Fitting a minibinder to a thioredoxin family protein

A lysine stands out at the rim of a largely nonpolar patch on our target, a thioredoxin family protein from Weeksellaceae. It forms a salt bridge with the starting design, a 73-residue minibinder with three helices. The structures and binding effects here are model predictions, and experiments might show otherwise.

Target: MSQKFQEIINSERPVLIDFFATWCQPCKIQSSVLNTVKENVGEGARIIKVDVDQYPALAAQYGVRGVPTLAVFKNGELL

Starting binder: DEEYSSKAYRTLIKKVSLLYDLVKKDKLKFKFNKEKLEKLIKKYEKEVEDNPGNPEYEAIYYALKALKDELNQ

Co-folded model of the target and the binder:
Amino acid sequence: MSQKFQEIINSERPVLIDFFATWCQPCKIQSSVLNTVKENVGEGARIIKVDVDQYPALAAQYGVRGVPTLAVFKNGELL
Amino acid sequence: DEEYSSKAYRTLIKKVSLLYDLVKKDKLKFKFNKEKLEKLIKKYEKEVEDNPGNPEYEAIYYALKALKDELNQ
Repeated sequence: MSQKFQEIINSERPVLIDFFATWCQPCKIQSSVLNTVKENVGEGARIIKVDVDQYPALAAQYGVRGVPTLAVFKNGELL
Repeated sequence: DEEYSSKAYRTLIKKVSLLYDLVKKDKLKFKFNKEKLEKLIKKYEKEVEDNPGNPEYEAIYYALKALKDELNQ
């Protein structure tokens, strides 16, 4: 996952990362809005969900201390 | 509680707006689909009307309306 994550965020296209957890109720609402955004941006951007309970090391690497947390990357840089 | 919800929506809209701005700049000539967004707003307006007191449908509806307002600027 970490190697795939690095390949994803190094993309020339913008990438929005949705850090979520299954117990997080506001995350569900946010994910529903992001599904609409994903359909609107199409191939212009990527929207990727990361379950912080399944990938705690990845969440920690980017300073994710709670959910929901959104991060936008482009060319490997956190914006 | 009210402050937390308002902050969450502001953060969501801010990040989505940033994403759209970056997509516009990437020469992909992305054309925002206003009709699709409007259809979703109308859909969730109806869901709120048909399901009074459902906080999930209300939150989705207002988030979509806020997104529309942000993107029209």

The binder's first helix lies across the patch, the loop after it reaches that lysine, target K74, and the other helices meet the target helix around T36. Every edit is to the binder and is made on the best design so far, called the parent.

With L19F/Y20F/L28D/E47K, predicted affinity stays about level with the parent's. On the first helix, F19 keeps leucine's contacts with target P14, L16, A45 and I47 and adds V15, V37 and V41, while F20 still meets target V37 and V41. Binder D28 and V23 lose target G44, and position 47 stays off the interface. Gains and losses may cancel, and the parent stands.

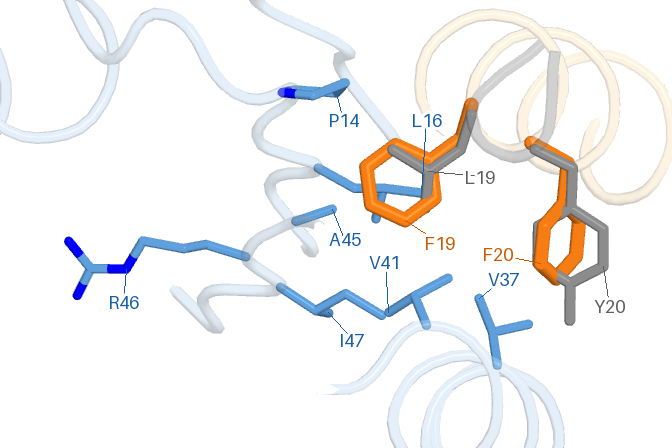
L19F and Y20F near target P14, L16, V37 and V41, with old side chains gray, new ones orange and target residues blue. In every panel, a dashed line is a polar contact in that particular model; a bond that most other predictions lack is treated as absent in the text.

L18V/F30E/K36E/I60L loosens the binder's predicted hold. No reliable pose emerges, so only the parent's contacts offer clues. Binder F30 lay against target N40 and V41, and binder K36 against target E39, so the new glutamates may cost packing and add repulsion.

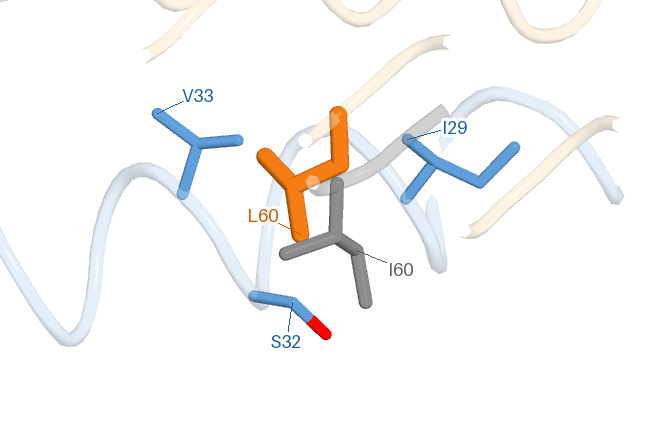
I60L laid onto the parent's pose, near target I29, S32 and V33.

Under L19F/D26V/F30Y/I60T, predicted binding is worse, and the pose is uncertain. Valine at loop position 26 cannot keep the salt bridge to target K74, a plausible cost, though the other edits could share the blame.

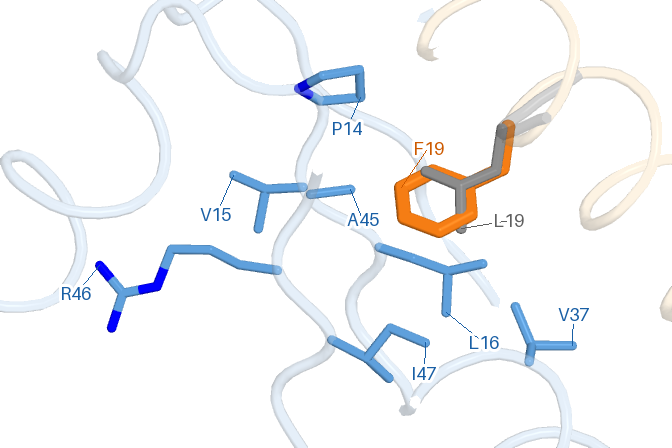
L19F near target P14, L16, A45 and I47.

As far as predicted binding goes, L12Y is detrimental. The first-helix leucine nestled against target Q30, V33 and L34. The variant has no dependable placement, suggesting that a bulky ring with a hydroxyl suits this spot poorly.

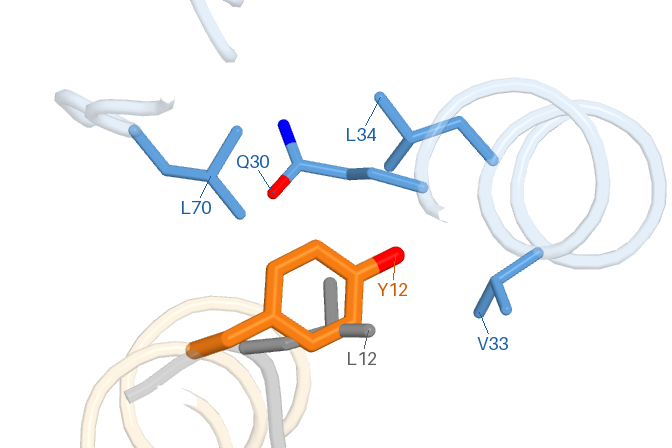
L12Y near target Q30, V33, L34 and L70.

The L19E/L64Y variant is predicted to associate less readily than the parent, and its pose is unresolved. Glutamate would bring a charge into the greasy hollow around target L16 and I47, while tyrosine adds bulk where the third helix meets target T36. Either could hurt.

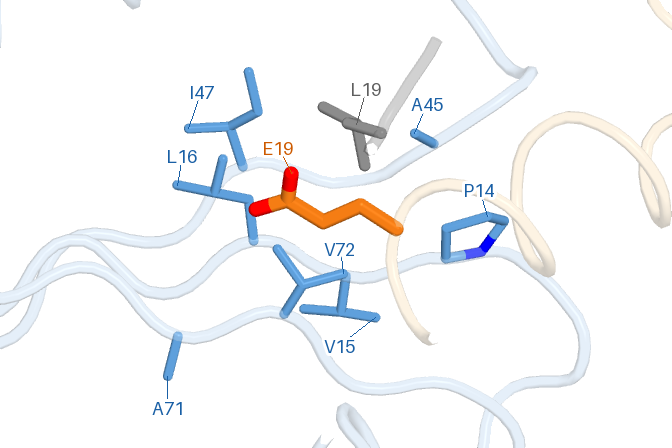
L19E laid onto the parent's pose, near target P14, L16, A45 and I47.

For L19P, the computed verdict is an impaired binder, with no trustworthy pose. Proline lacks leucine's reach into that hollow and cannot donate a backbone hydrogen bond, so it probably disturbs both packing and helix.

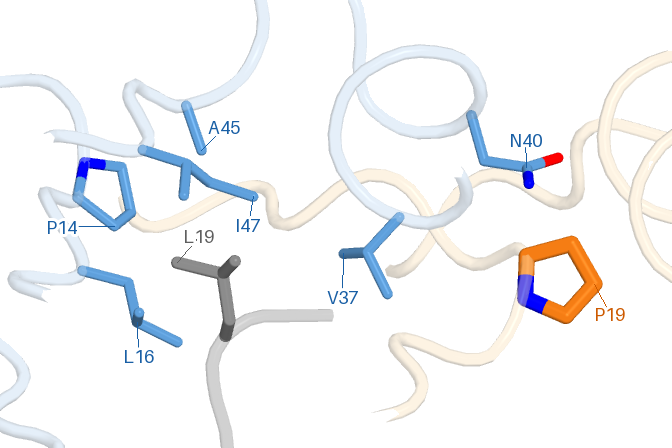
L19P laid onto the parent's pose, near target P14, L16, A45 and I47.

With Y4K/L12R/K15E/Y20F, predicted affinity falls below the parent's and the binder finds no clear position. Arginine puts a charge where leucine met target V33 and L34, and glutamate shortens the chain that binder K15 laid over target L70 and V72. Both are suspects.

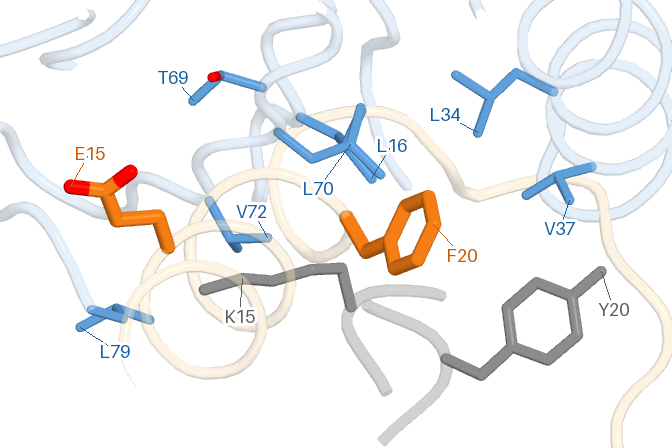
Y20F and K15E laid onto the parent's pose, near target V37, L70 and V72.

Y20N/K36G leaves the modelled grip looser, without a settled pose. Asparagine gives up the ring that covered target V37 and V41, and glycine removes the side chain beside target E39. It may also weaken the binder's second helix.

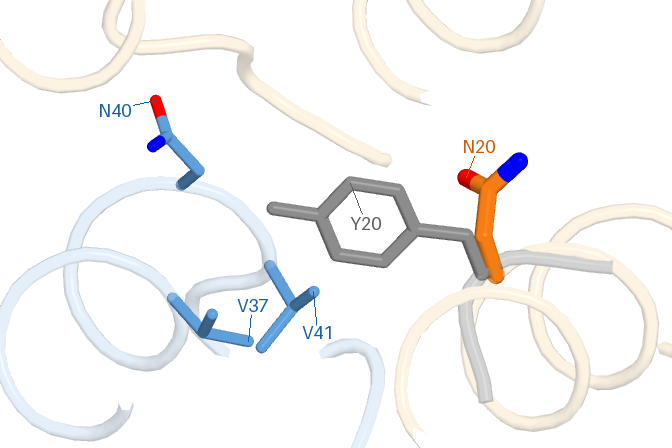
Y20N near target V37, N40 and V41.

Under L19K, binding is expected to be worse, and no convincing pose appears. Lysine is comfortable in a helix, so the likelier problem is its charge among target P14, L16, A45 and I47. Failures with either charge point to a nonpolar preference.

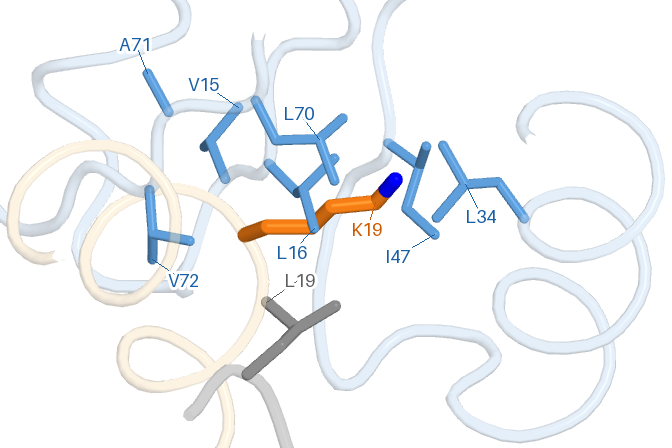
L19K laid onto the parent's pose, near target L16, I47 and V72.

For predicted binding, L12I/L22R/L40I/A59L is harmful, and the pose is again uncertain. Arginine replaces a leucine resting on target P14 and L79, while the isoleucines change the shapes facing target V33 and T36. No single cause can be picked out.

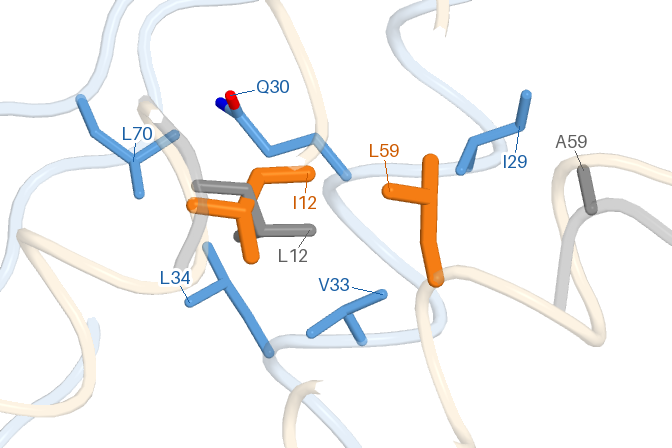
L12I and A59L near target I29, Q30, V33 and L34.

The L40S variant is predicted to associate more readily than the parent. On the second helix, leucine simply leaned on target T36, whereas serine keeps the contact and adds a hydrogen bond. Binder L64 also gains target V33. Pairing a small hydroxyl with the threonine likely helps, and this design becomes the parent.

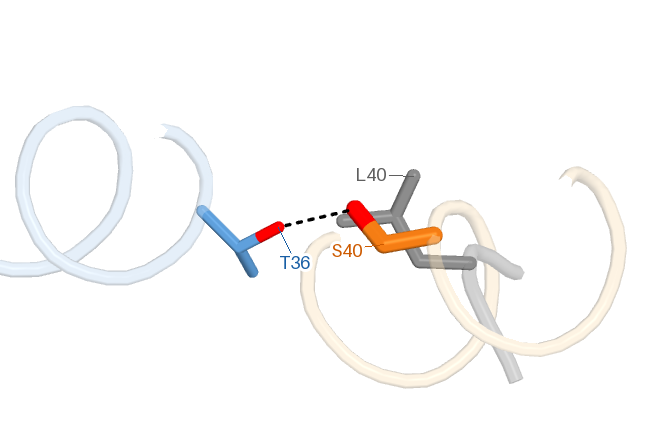
L40S beside target T36.

For Y4H/L19K/V23I/L64M, the computed verdict is a badly impaired binder with no reliable pose. L19K, already unfavorable alone, returns a charge to the hollow at target L16 and I47. It may mask whatever the other edits do.

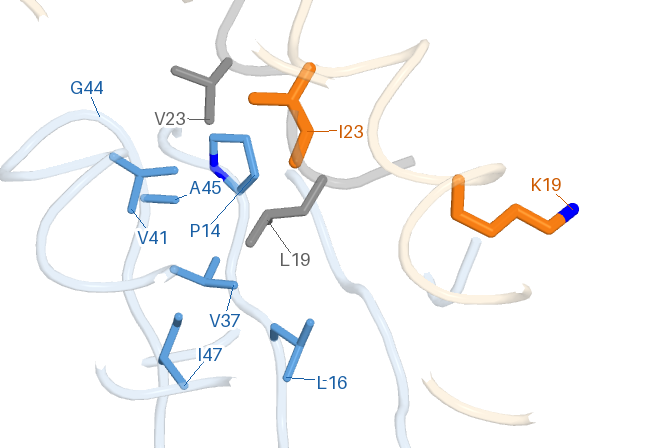
L19K and V23I laid onto the parent's pose, near target P14, L16, V41 and G44.

With L18G/L22A/S40P/L64R, predicted affinity drops far below the parent's, leaving the pose undefined. Proline removes the hydroxyl that bonded to target T36, and glycine strips away the side chain on target V72. Both also tend to destabilize helices.

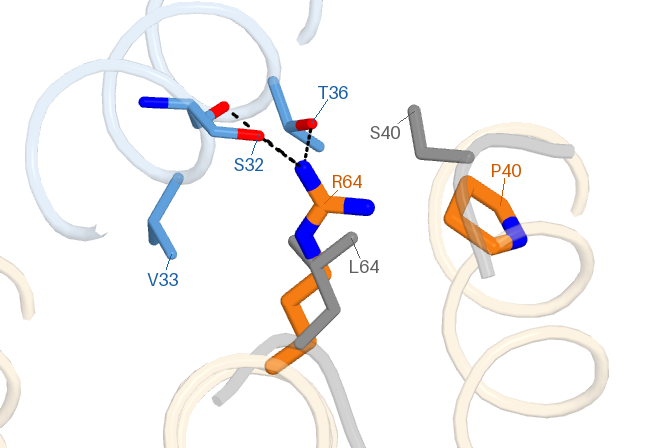
L64R and S40P near target S32, V33 and T36.

A8D/I60T makes the predicted hold much tighter, and the pose shifts. On the third helix, position 60 moves from target I29 and S32 to T36, where a smaller, partly polar side chain may fit better. D8, on the first helix, only grazes target P26, Q30 and P68. Binder Y4 gains packing and a hydrogen bond with target Q30, while binder V16 loses target V37, and binder F32 and N33 lose target N40.

Neither edit can take sole credit, and I60T appeared earlier in a losing combination. Both carry forward in the new parent.

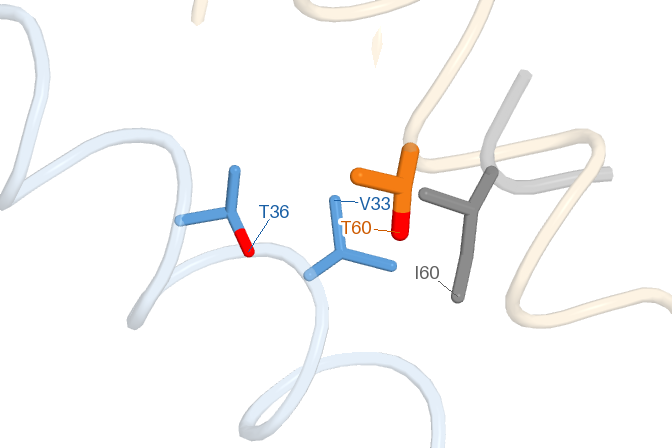
I60T near target V33 and T36, with the old binder laid onto the new pose.

Under Y4N/K15Y/V23A/A59I, predicted binding is far worse. Binder Y15 and A23 keep their predecessors' partners, and I59 settles against target V33. But N4 loses the tyrosine's contacts with target P26, I29 and Q30, and the binder's loop gives up contacts along target V41 to E43. These losses may outweigh the added packing.

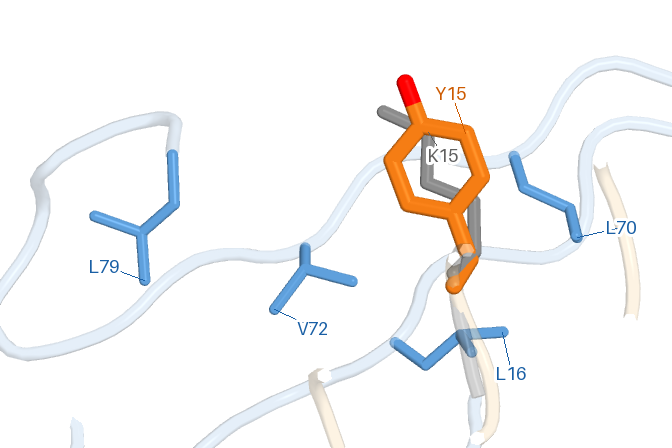
K15Y near target L16, L70, V72 and L79.

As far as modelled binding goes, E2L/K15R/L22D/F32T is very damaging, and no firm pose remains. Aspartate brings a charge to nonpolar target P14 and L79, and threonine removes a loop ring from target V41. Either might contribute, as might arginine over target L70 and V72.

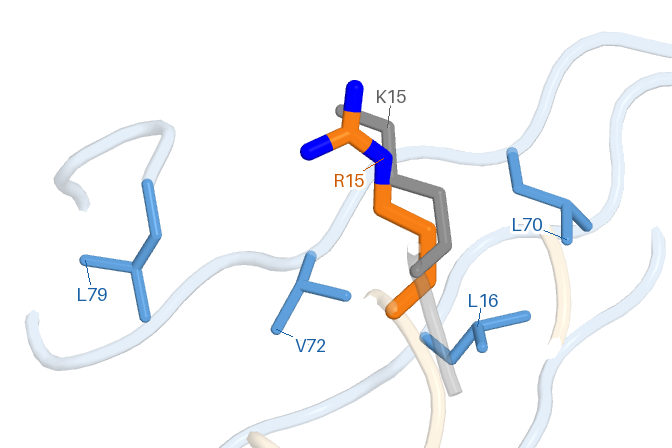
K15R near target L16, L70, V72 and L79.

The F30Y variant is predicted to associate about as readily as the parent. The loop's ring still lies along target V41 to G44, and tyrosine adds a hydrogen bond to the backbone of target V41. That bond may merely replace one to water. The parent stays.

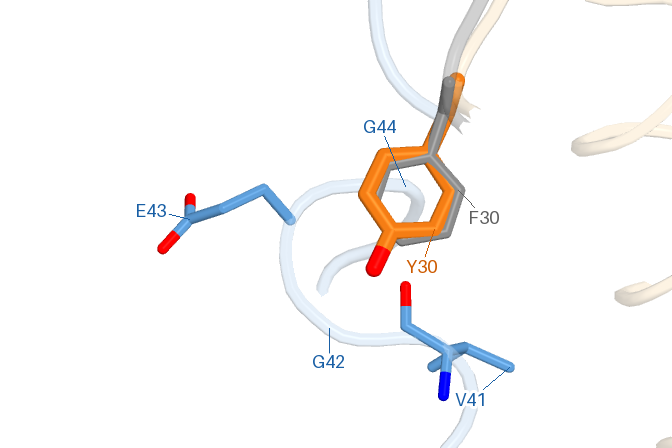
F30Y near target V41, G42, E43 and G44.

For Y4F/L18I/L22A/F30Y, the computed verdict is an improved binder. F4 keeps its packing on target P26, I29 and Q30 without the hydrogen bond. I18 reaches target L79 as well as V72, while A22 lets go of L79 and keeps target P14. Y30 lies along the same target loop, with no backbone bond this time. Binder L19 trades target I47 for V72, which binder K15 releases, and binder D26 adds packing on target K74.

Repacking along the first helix may explain the gain, but no edit is isolated as its cause. All four are kept.

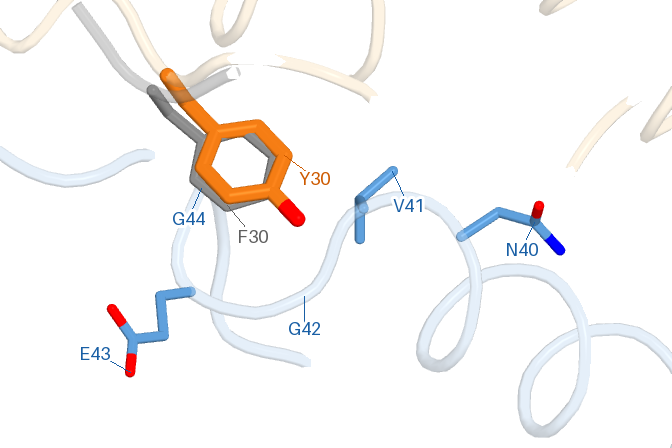
F30Y near target N40, V41, G42, E43 and G44.

That design is the overall best. It carries Y4F/A8D/L18I/L22A/F30Y/L40S/I60T and is predicted to bind far better than the start, with a confidently modelled interface.

Final binder: DEEFSSKDYRTLIKKVSILYDAVKKDKLKYKFNKEKLEKSIKKYEKEVEDNPGNPEYEATYYALKALKDELNQ

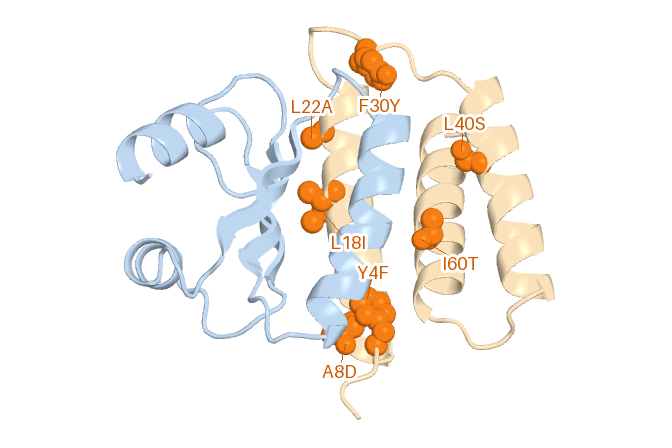
The final complex, with the target pale blue, the binder pale orange and side chains that differ from the start as orange spheres.

What does this target want? The predictions favor a nonpolar first helix, with leucine at binder position 12 against target V33 and L34, and leucine at 19 against target P14 and L16. Phenylalanine at 19 is tolerated in one combination. They also favor small hydroxyl side chains near target T36: serine at binder position 40 helps alone, and threonine at 60 succeeds alongside D8.

With less direct evidence, they favor aromatic rings at binder positions 4, 20, 30 and 32, covering target P26 to Q30 and V37 to G44. Binder I18 covers target V72 and L79, and binder D26 preserves the salt bridge to target K74. The clearest things to avoid are charge or proline at binder position 19 and tyrosine at 12. Charge at 22 and loss of those rings also accompany weaker predicted binding, though always with other edits.